The binder covers a surface built around the exposed edge of a β-sheet, with neighbouring helices and loops, on a DUF3991 domain-containing protein from Bacillota. The sequence shown may be a single domain of that protein, and the binder is a 72-residue minibinder. All structures and all effects on binding described here are computed rather than measured.

Target sequence: MINQNKIYQAVTQKNGYTFRNCAFVGYDGEGKPRYCALRAPSSERKFRQDVENSDKTYGFCMEGRSDRVYEFEAPIDAMSHATLCKLYGIDWREDHRVAEGCLSDKALSRYLNSHPEIREIVFCYDNDVDGKDANGQPRNHGQVQANQSAEAFAKAGYQIFIQTPQTKDFNEDLLTFREMSARSRDGPERTEAEELETTYP

Starting binder sequence: MVRVRILLVMIADHPDADDPEALRRRYRGLLAPPGRRPRLFRLPGGRVVLSYADDDDADDAEVRAAVDRQFR

In silico complex, binder last:
């Protein structure tokens, strides 16, 4: 598991039952935990909760050493993005990653203030193709927010990209990649190789 | 109606905006499905979009219209 120092197993008890969850922890500059997101470890149990008194400005992050930061809605997407990079042969430890815990830029803004070397931001918010607003009208909430934030940070002088997940989010992209890889182990090698190659006209 | 997938959006003034090979090297994990032809479009407001269509034979105007719908 990538970045084991910031990801833990949390044990909680409710109504006489014991639950085990993944905990994604954010720390302040003194190393004190200030944020924790709890998530069920499997897709069969849908559980997500921020620990009481969490401060989202100290949201989950993965420190890098480059001038590039990837910005996410949720810690699992940041971890899945790094895992996809590793599977593509990219050194995922090179770049910074920050996860908000919601559609916000508070954790990103704090991170940028403490990392003045960062000059490039890649917004990696969800691709909510089936999203709807309160009136039932189509609205891709993640991509709308990515575009609004991109405009704001570009005005602040950063180099801006938006990297859209192929599915709803990068965690689902990773799950889809592993499903295709499992089928390729049982089938033709050509399919797996074709999915990994890049062809540009 | 043509469907499109957005691979990458660049905000204006990026030095690599016309250099697909530099973009591919930098964002290799943003791969189109095998065999799909990626297309590059400049949108109003100076944005540059790298995308592909589910129909490689669709003309650029049709693909452009589908891309524009995703940014409404």
């Amino acid at each position: 598991m990538i970045n084991q120092n910031k990801i833990y197993q949390a044990v909680t008890q409710k109504n006489g039952y014991t639950f085990r969850n993944c905990a994604f922890v954010g720390y302040d500059g003194e190393g004190k935990p200030r944020y924790c997101a709890l998530r069920a470890p499997s897709s069969e149990r849908k559980f997500r909760q921020d620990v009481e008194n969490s401060d989202k400005t100290y949201g989950f992050c993965m420190e890098g050493r480059s001038d590039r930061v990837y910005e996410f809605e949720a810690p699992i997407d940041a971890m899945s993005h790094a895992t996809l990079c590793k599977l593509y042969g990219i050194d995922w430890r090179e770049d910074h990653r920050v996860a908000e815990g919601c559609l916000s830029d508070k954790a990103l803004s704090r991170y940028l203030n403490s990392h003045p070397e960062i000059r490039e931001i890649v917004f990696c918010y969800d691709n909510d193709v089936d999203g709807k607003d309160a009136n039932g009208q189509p609205r891709n909430h993640g991509q709308v927010q990515a575009n609004q934030s991109a405009e704001a940070f570009a005005k602040a002088g950063y180099q801006i990209f938006i990297q859209t997940p192929q599915t709803k989010d990068f965690n689902e992209d990773l799950l889809t990649f592993r499903e295709m890889s499992a089928r390729s182990r049982d089938g033709p090698e050509r399919t797996e190789a074709e999915e990994l190659e890049t062809t540009y006209p | 109606m043509v469907r499109v997938r957005i691979l990458l959006v660049m905000i204006a003034d990026h030095p690599d905006a016309d250099d697909p090979e530099a973009l591919r090297r930098r964002y290799r994990g943003l791969l189109a499905p095998p065999g799909r032809r990626p297309r590059l479009f400049r949108l109003p407001g100076g944005r540059v979009v790298l995308s592909y269509a589910d129909d490689d034979d669709a003309d650029d105007a049709e693909v452009r219209a589908a891309v524009d719908r995703q940014f409404r």

At the outset, the binder's first strand and the loop after it pair with the target backbone at Ile160 and Ile162, while several binder side chains gather around target Phe161. Mutations are always in the binder. Each design is compared with the reference, the best design up to that point, which is initially the starting sequence.

The first design carries Ile11→Pro, just beyond the first strand. Ile11 rests against target Ala150 and Ile160 and shares a backbone hydrogen bond with the latter. With this mutation, predicted binding weakens, and the reference is kept. The binder can no longer be placed reliably on the target. Proline lacks an amide hydrogen and restricts the backbone, so it may distort the end of the pairing segment.

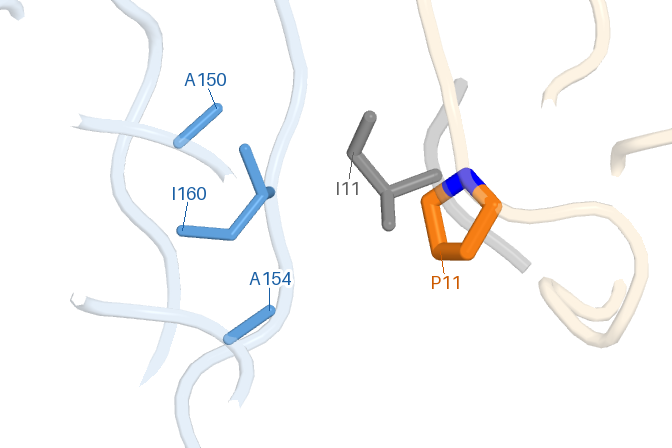
Ile11→Pro near target Ala150, Ala154 and Ile160, with the old side chain in gray, the new one in orange and target residues in blue. Here and below, any dashes link polar atoms that lie close in one sampled model; the text goes by what most predictions agree on, which may be fewer bonds.

Phe71→Tyr alters a residue of the second helix that only grazes target Asn147. In terms of predicted binding, the design is on par with the reference and is not adopted. Tyr71 brushes target Thr164 instead, while binder Arg26 gains a backbone hydrogen bond to target Arg68 and binder Arg28 approaches that same positive residue. Either ring seems too peripheral to matter much.

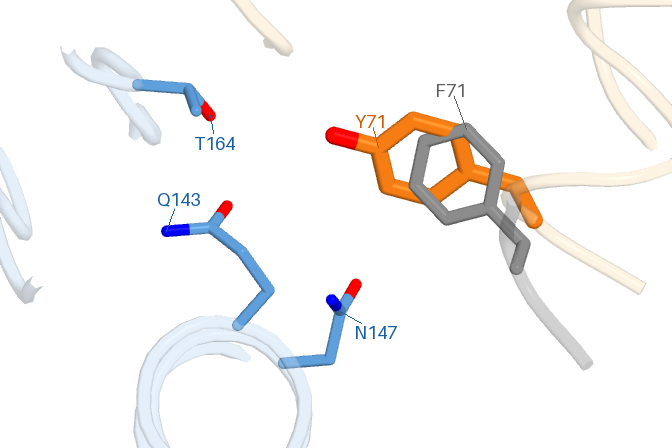
Phe71→Tyr with target Gln143, Asn147 and Thr164.

Leu30→Thr lies in the loop after the first helix, where the leucine leans on target Gln163. Under this mutation, the modelled interface becomes neither stronger nor weaker, so the reference stands. The binder shifts and Thr30 hydrogen-bonds to Gln163, apparently trading a nonpolar contact for a polar one of similar worth.

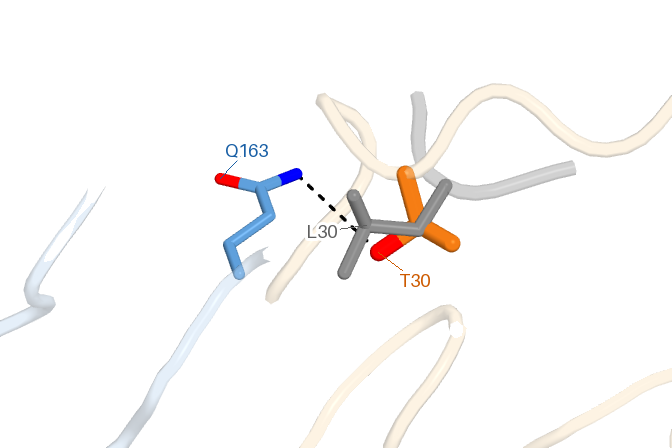
Leu30→Thr beside target Gln163.

Arg24→Gln removes a charge from the first helix, at a position without lasting target contact. With the glutamine, predicted binding holds steady, and the reference is unchanged. Gln24 finds no regular partner either, which probably explains the indifference.

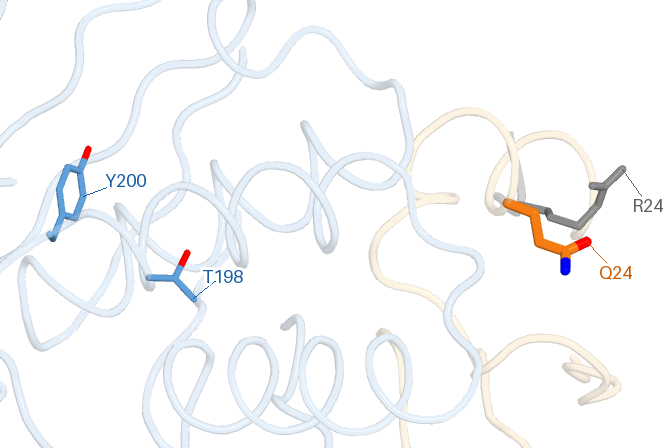
Arg24→Gln with target Thr198 and Tyr200.

Pro34→His replaces a loop residue that has no persistent contact with the target. The resulting design is expected to bind about as well as the reference and is set aside. His34 just reaches target Tyr88, and binder Leu30 settles against target His81, but these additions seem too marginal to count.

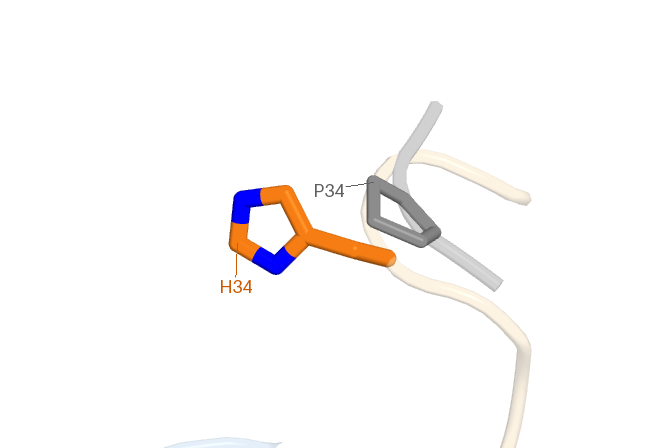
Pro34→His, with the old binder superimposed on the new pose and no target residue near enough to draw.

Leu30→Ile exchanges the leucine lying against target Gln163 for its β-branched isomer. The computed interface is about as strong as before, and leucine is retained. Ile30 makes only glancing contact with Gln163. Together with the threonine result, this suggests that little depends on the exact side chain here.

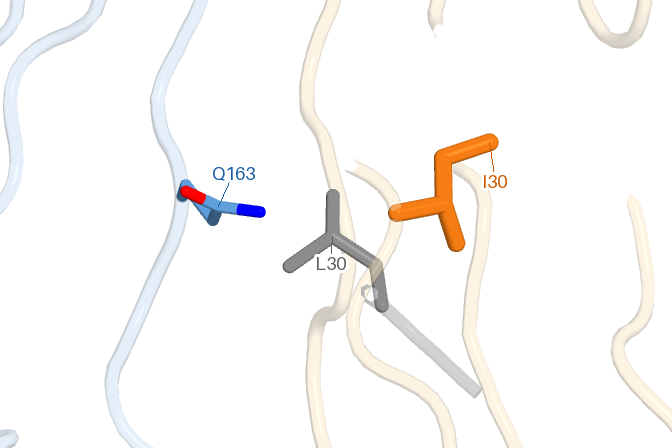
Leu30→Ile beside target Gln163.

The next design combines Leu8→Pro, Ile11→Asn, Arg28→Lys and Arg47→Lys. In the reference, Leu8 in the first strand contacts target Phe161, Ile11 meets target Ala150 and Ile160, and the loop residue Arg28 skims target Ile90. Arg47, in the third strand, lies against target Asn147 and hydrogen-bonds to it. With these four mutations, predicted binding weakens, and none is kept. No dependable binding mode emerges. A proline within the pairing strand is a plausible cause, but the individual effects cannot be separated.

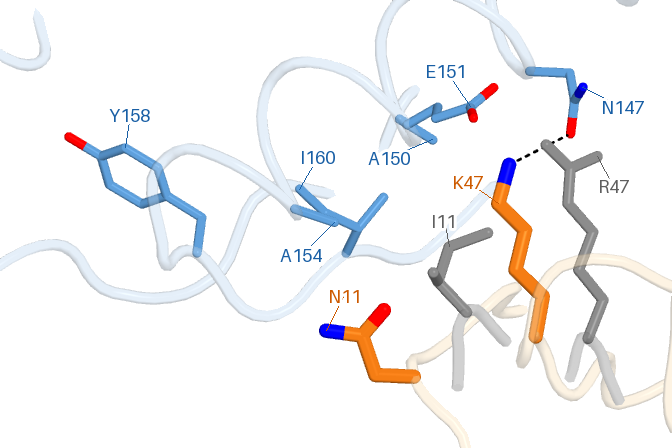
Ile11→Asn and Arg47→Lys with target Asn147, Ala150, Glu151, Ala154, Tyr158 and Ile160.

Leu8→Ile changes only the strand residue that rests on target Phe161. For binding, it presumably leaves the design level with the reference, which stays in place. Ile8 still contacts Phe161, although the binder moves: its Val9 loses the backbone hydrogen bond to target Ile162, and its Arg47 gains contact with target Glu151. A similarly sized aliphatic side chain evidently can serve here.

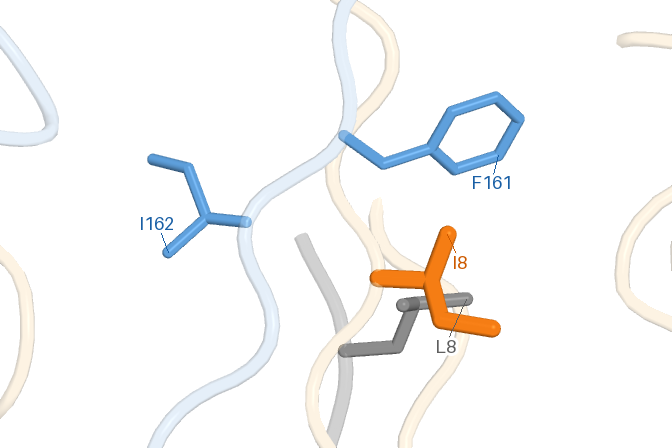
Leu8→Ile with target Phe161 and Ile162.

Tyr27→Phe removes the hydroxyl from a loop residue that also lies against target Phe161. Under this mutation, the predicted interface becomes stronger, and the design becomes the reference. Phe27 now touches target Arg68 and Val122 as well as Phe161. As the binder shifts, its Leu7 forms a backbone hydrogen bond with target Thr164, Leu8 reaches target Gln163, and Arg26 gains a backbone hydrogen bond to Arg68. Without a hydroxyl that needs water or a polar partner, the ring can probably settle better into this largely nonpolar patch.

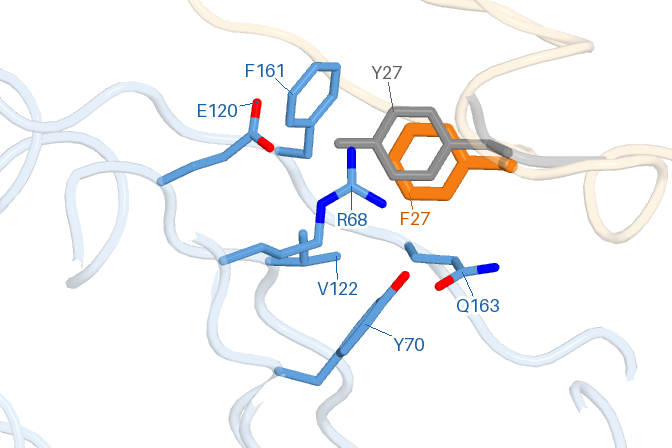
Tyr27→Phe among target Arg68, Tyr70, Glu120, Val122, Phe161 and Gln163.

Leu8→Phe, Arg26→Met, Phe27→Val and Arg47→Phe are then introduced together. Leu8 and Phe27 both contact target Phe161, with Leu8 also touching Gln163 and Phe27 touching Arg68 and Val122. Arg26, in the first helix, engages target Arg68 and forms a salt bridge with Glu120, while Arg47 now bonds to target Asn147 and Glu151. With this set, predicted binding weakens sharply, and the reference is retained. The complex has no trustworthy arrangement. The mutations remove two charge pairs and reshape the nonpolar cluster at once, so no single one can be blamed.

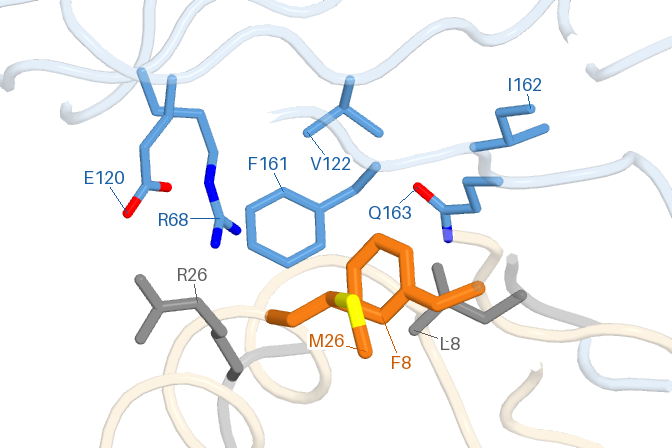
Leu8→Phe and Arg26→Met with target Arg68, Glu120, Val122, Phe161, Ile162 and Gln163.

His14→Arg affects the loop after the first strand, where the histidine sits against target Gln159 and Phe161. In predicted binding, the design matches the reference and does not replace it. Arg14 hydrogen-bonds to Gln159. However, binder Arg5 and Leu7 lose hydrogen bonds to the backbone of target Gln166 and Thr164, respectively, and binder Val9 loses its packing with target Ile162. The gain and the losses may cancel.

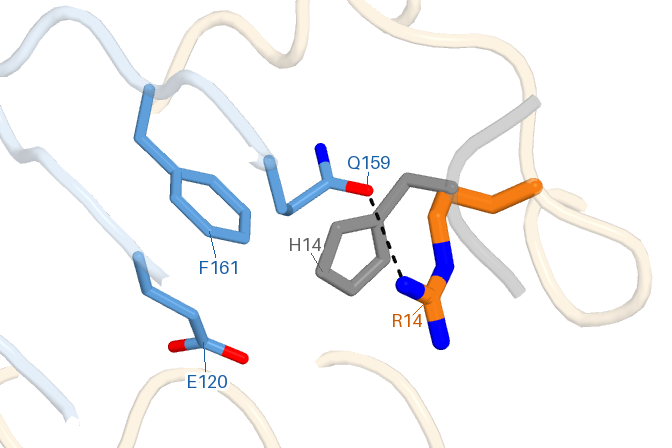
His14→Arg with target Glu120, Gln159 and Phe161.

Leu8→Glu puts an acidic group where leucine contacts target Phe161 and Gln163. Under this mutation, the modelled interface becomes much weaker, and leucine stays. No well-defined complex is obtained. Since isoleucine is tolerated, the likely cause is the loss of nonpolar contact together with the cost of shielding a charge from water beside Phe161.

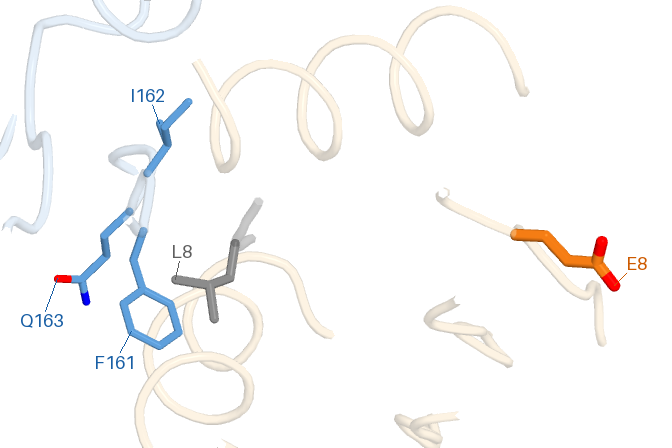
Leu8→Glu, superimposed on the earlier design's pose, with target Phe161, Ile162 and Gln163.

Arg47→Tyr replaces the residue that hydrogen-bonds to target Asn147 and forms a salt bridge with target Glu151. With tyrosine, predicted binding falls steeply, and the mutation is dropped. The binder's position on the target becomes uncertain. A rigid, neutral ring presumably cannot reproduce the reach, charge and hydrogen bonding of arginine at this polar site.

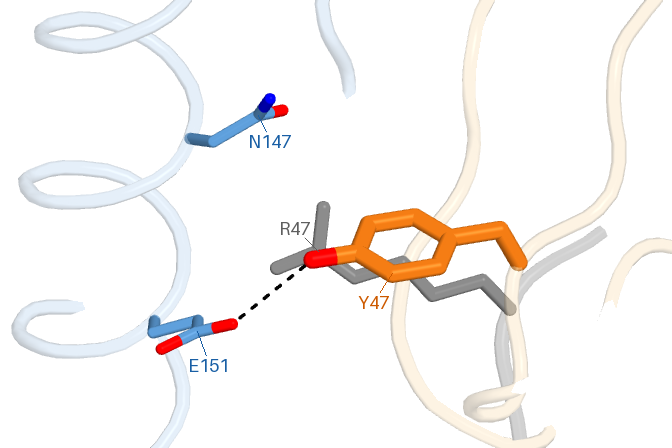
Arg47→Tyr with target Asn147 and Glu151.

Ala32→Ile enlarges a loop residue that makes no sustained target contact. In terms of predicted binding, the design is far superior to the reference and takes its place. Ile32 forms a backbone hydrogen bond to target Tyr88, binder Gly29 forms one to target Gln163, and binder Leu31 nestles against Leu84 and Cys85 of a target helix. Binder Val9 and His14 lose their packing with target Ile162 and Phe161, respectively, and binder Arg26 moves away from the like charge of target Arg68. Because the new contacts involve the backbone and neighbouring residues, the β-branched side chain probably acts indirectly, favoring a loop shape that fits the helix.

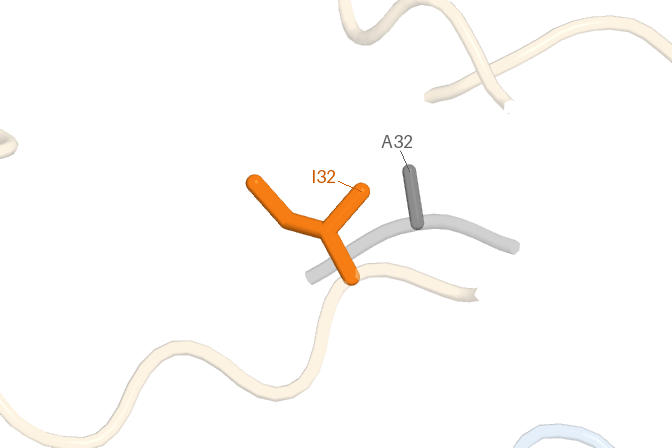
Ala32→Ile, with no target residue near enough to draw.

Ser51→Thr adds a methyl group in the third strand, at a position without consistent target contact. Under this mutation, the computed interface becomes weaker, so serine is kept. Thr51 does not engage the target either, yet binder Leu7 and Ile32 lose their backbone hydrogen bonds to target Thr164 and Tyr88, and binder Tyr52 comes away from target Gln166. No direct contact explains this, though the extra bulk may disturb the binder's own packing.

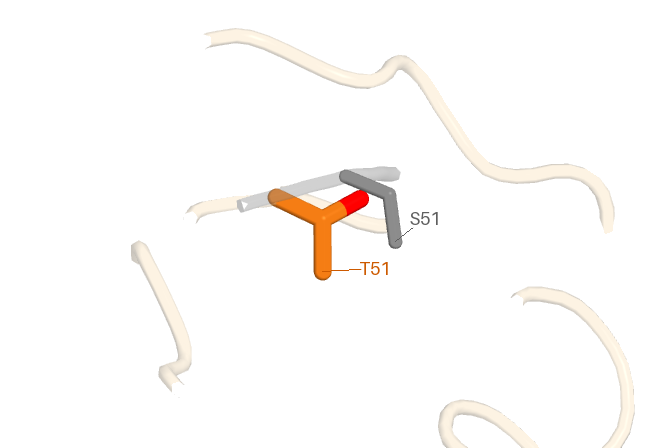
Ser51→Thr, with no target residue within drawing range.

Another design combines Val9→Thr, Ile11→Asn, His14→Glu and Gln70→Leu. Val9 pairs through its backbone with target Ile162, and Ile11 both pairs with and lies against target Ile160. Neither His14 nor Gln70, in the second helix, now holds a regular target contact. With these mutations, predicted binding improves, and all four enter the reference. Thr9 preserves the backbone pairing, Asn11 only brushes target Tyr158, Gln159 and Ile160, Glu14 hydrogen-bonds to Gln159, and Leu70 remains unengaged. Binder Arg26 gains contact with target Phe161 and a salt bridge with Glu120, despite again nearing Arg68. The polar gains may contribute, but no mutation can be credited alone. Asn11 is tolerable in this setting, which suggests that proline at this position costs more than the loss of isoleucine's contacts.

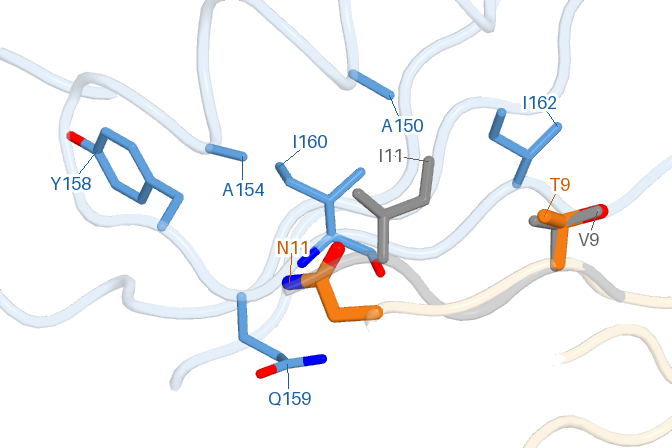
Ile11→Asn and Val9→Thr with target Ala150, Ala154, Tyr158, Gln159, Ile160 and Ile162.

This design is the best overall. It carries Val9→Thr, Ile11→Asn, His14→Glu, Tyr27→Phe, Ala32→Ile and Gln70→Leu, has a confidently modelled interface, and is predicted to bind far better than the starting sequence.

Final binder sequence: MVRVRILLTMNADEPDADDPEALRRRFRGLLIPPGRRPRLFRLPGGRVVLSYADDDDADDAEVRAAVDRLFR

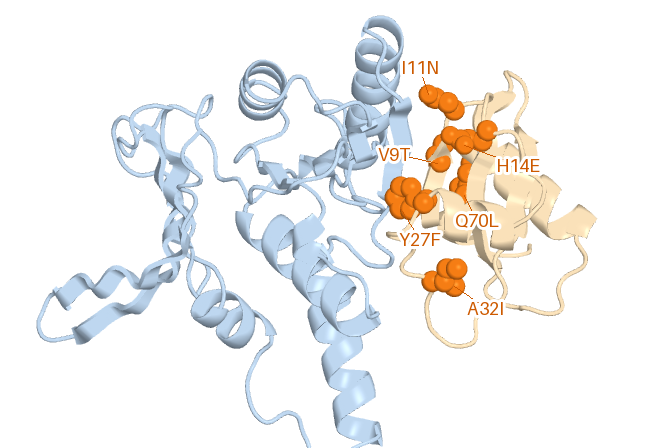
The whole final complex, with the target in pale blue, the binder in pale orange and side chains that differ from the start as orange spheres.

For this target, the predictions favor a binder strand that pairs with the sheet edge, here through the backbones of positions 7 and 9 with target Thr164 and Ile162. Target Phe161 is best surrounded by nonpolar side chains: leucine or isoleucine at binder position 8, methionine at 10, and phenylalanine in preference to tyrosine at 27, where the ring also reaches target Val122. The following loop does best with isoleucine at 32 and with Leu31 lying against target Leu84, Cys85 and Tyr88.

Around this core, the favored design supplies polar partners: arginine at 47 for target Asn147, arginine at 26 for Glu120, arginine at 28 for Asp95, a hydrogen-bonding residue at 14 for Gln159, and tyrosine at 52 for Gln166. Positions 24, 30, 34 and 71 accept the substitutions tried with little predicted effect. The predictions disfavor proline at 11, glutamate at 8, tyrosine at 47 and threonine at 51, the last a reminder that residues without target contacts can still shape the interface.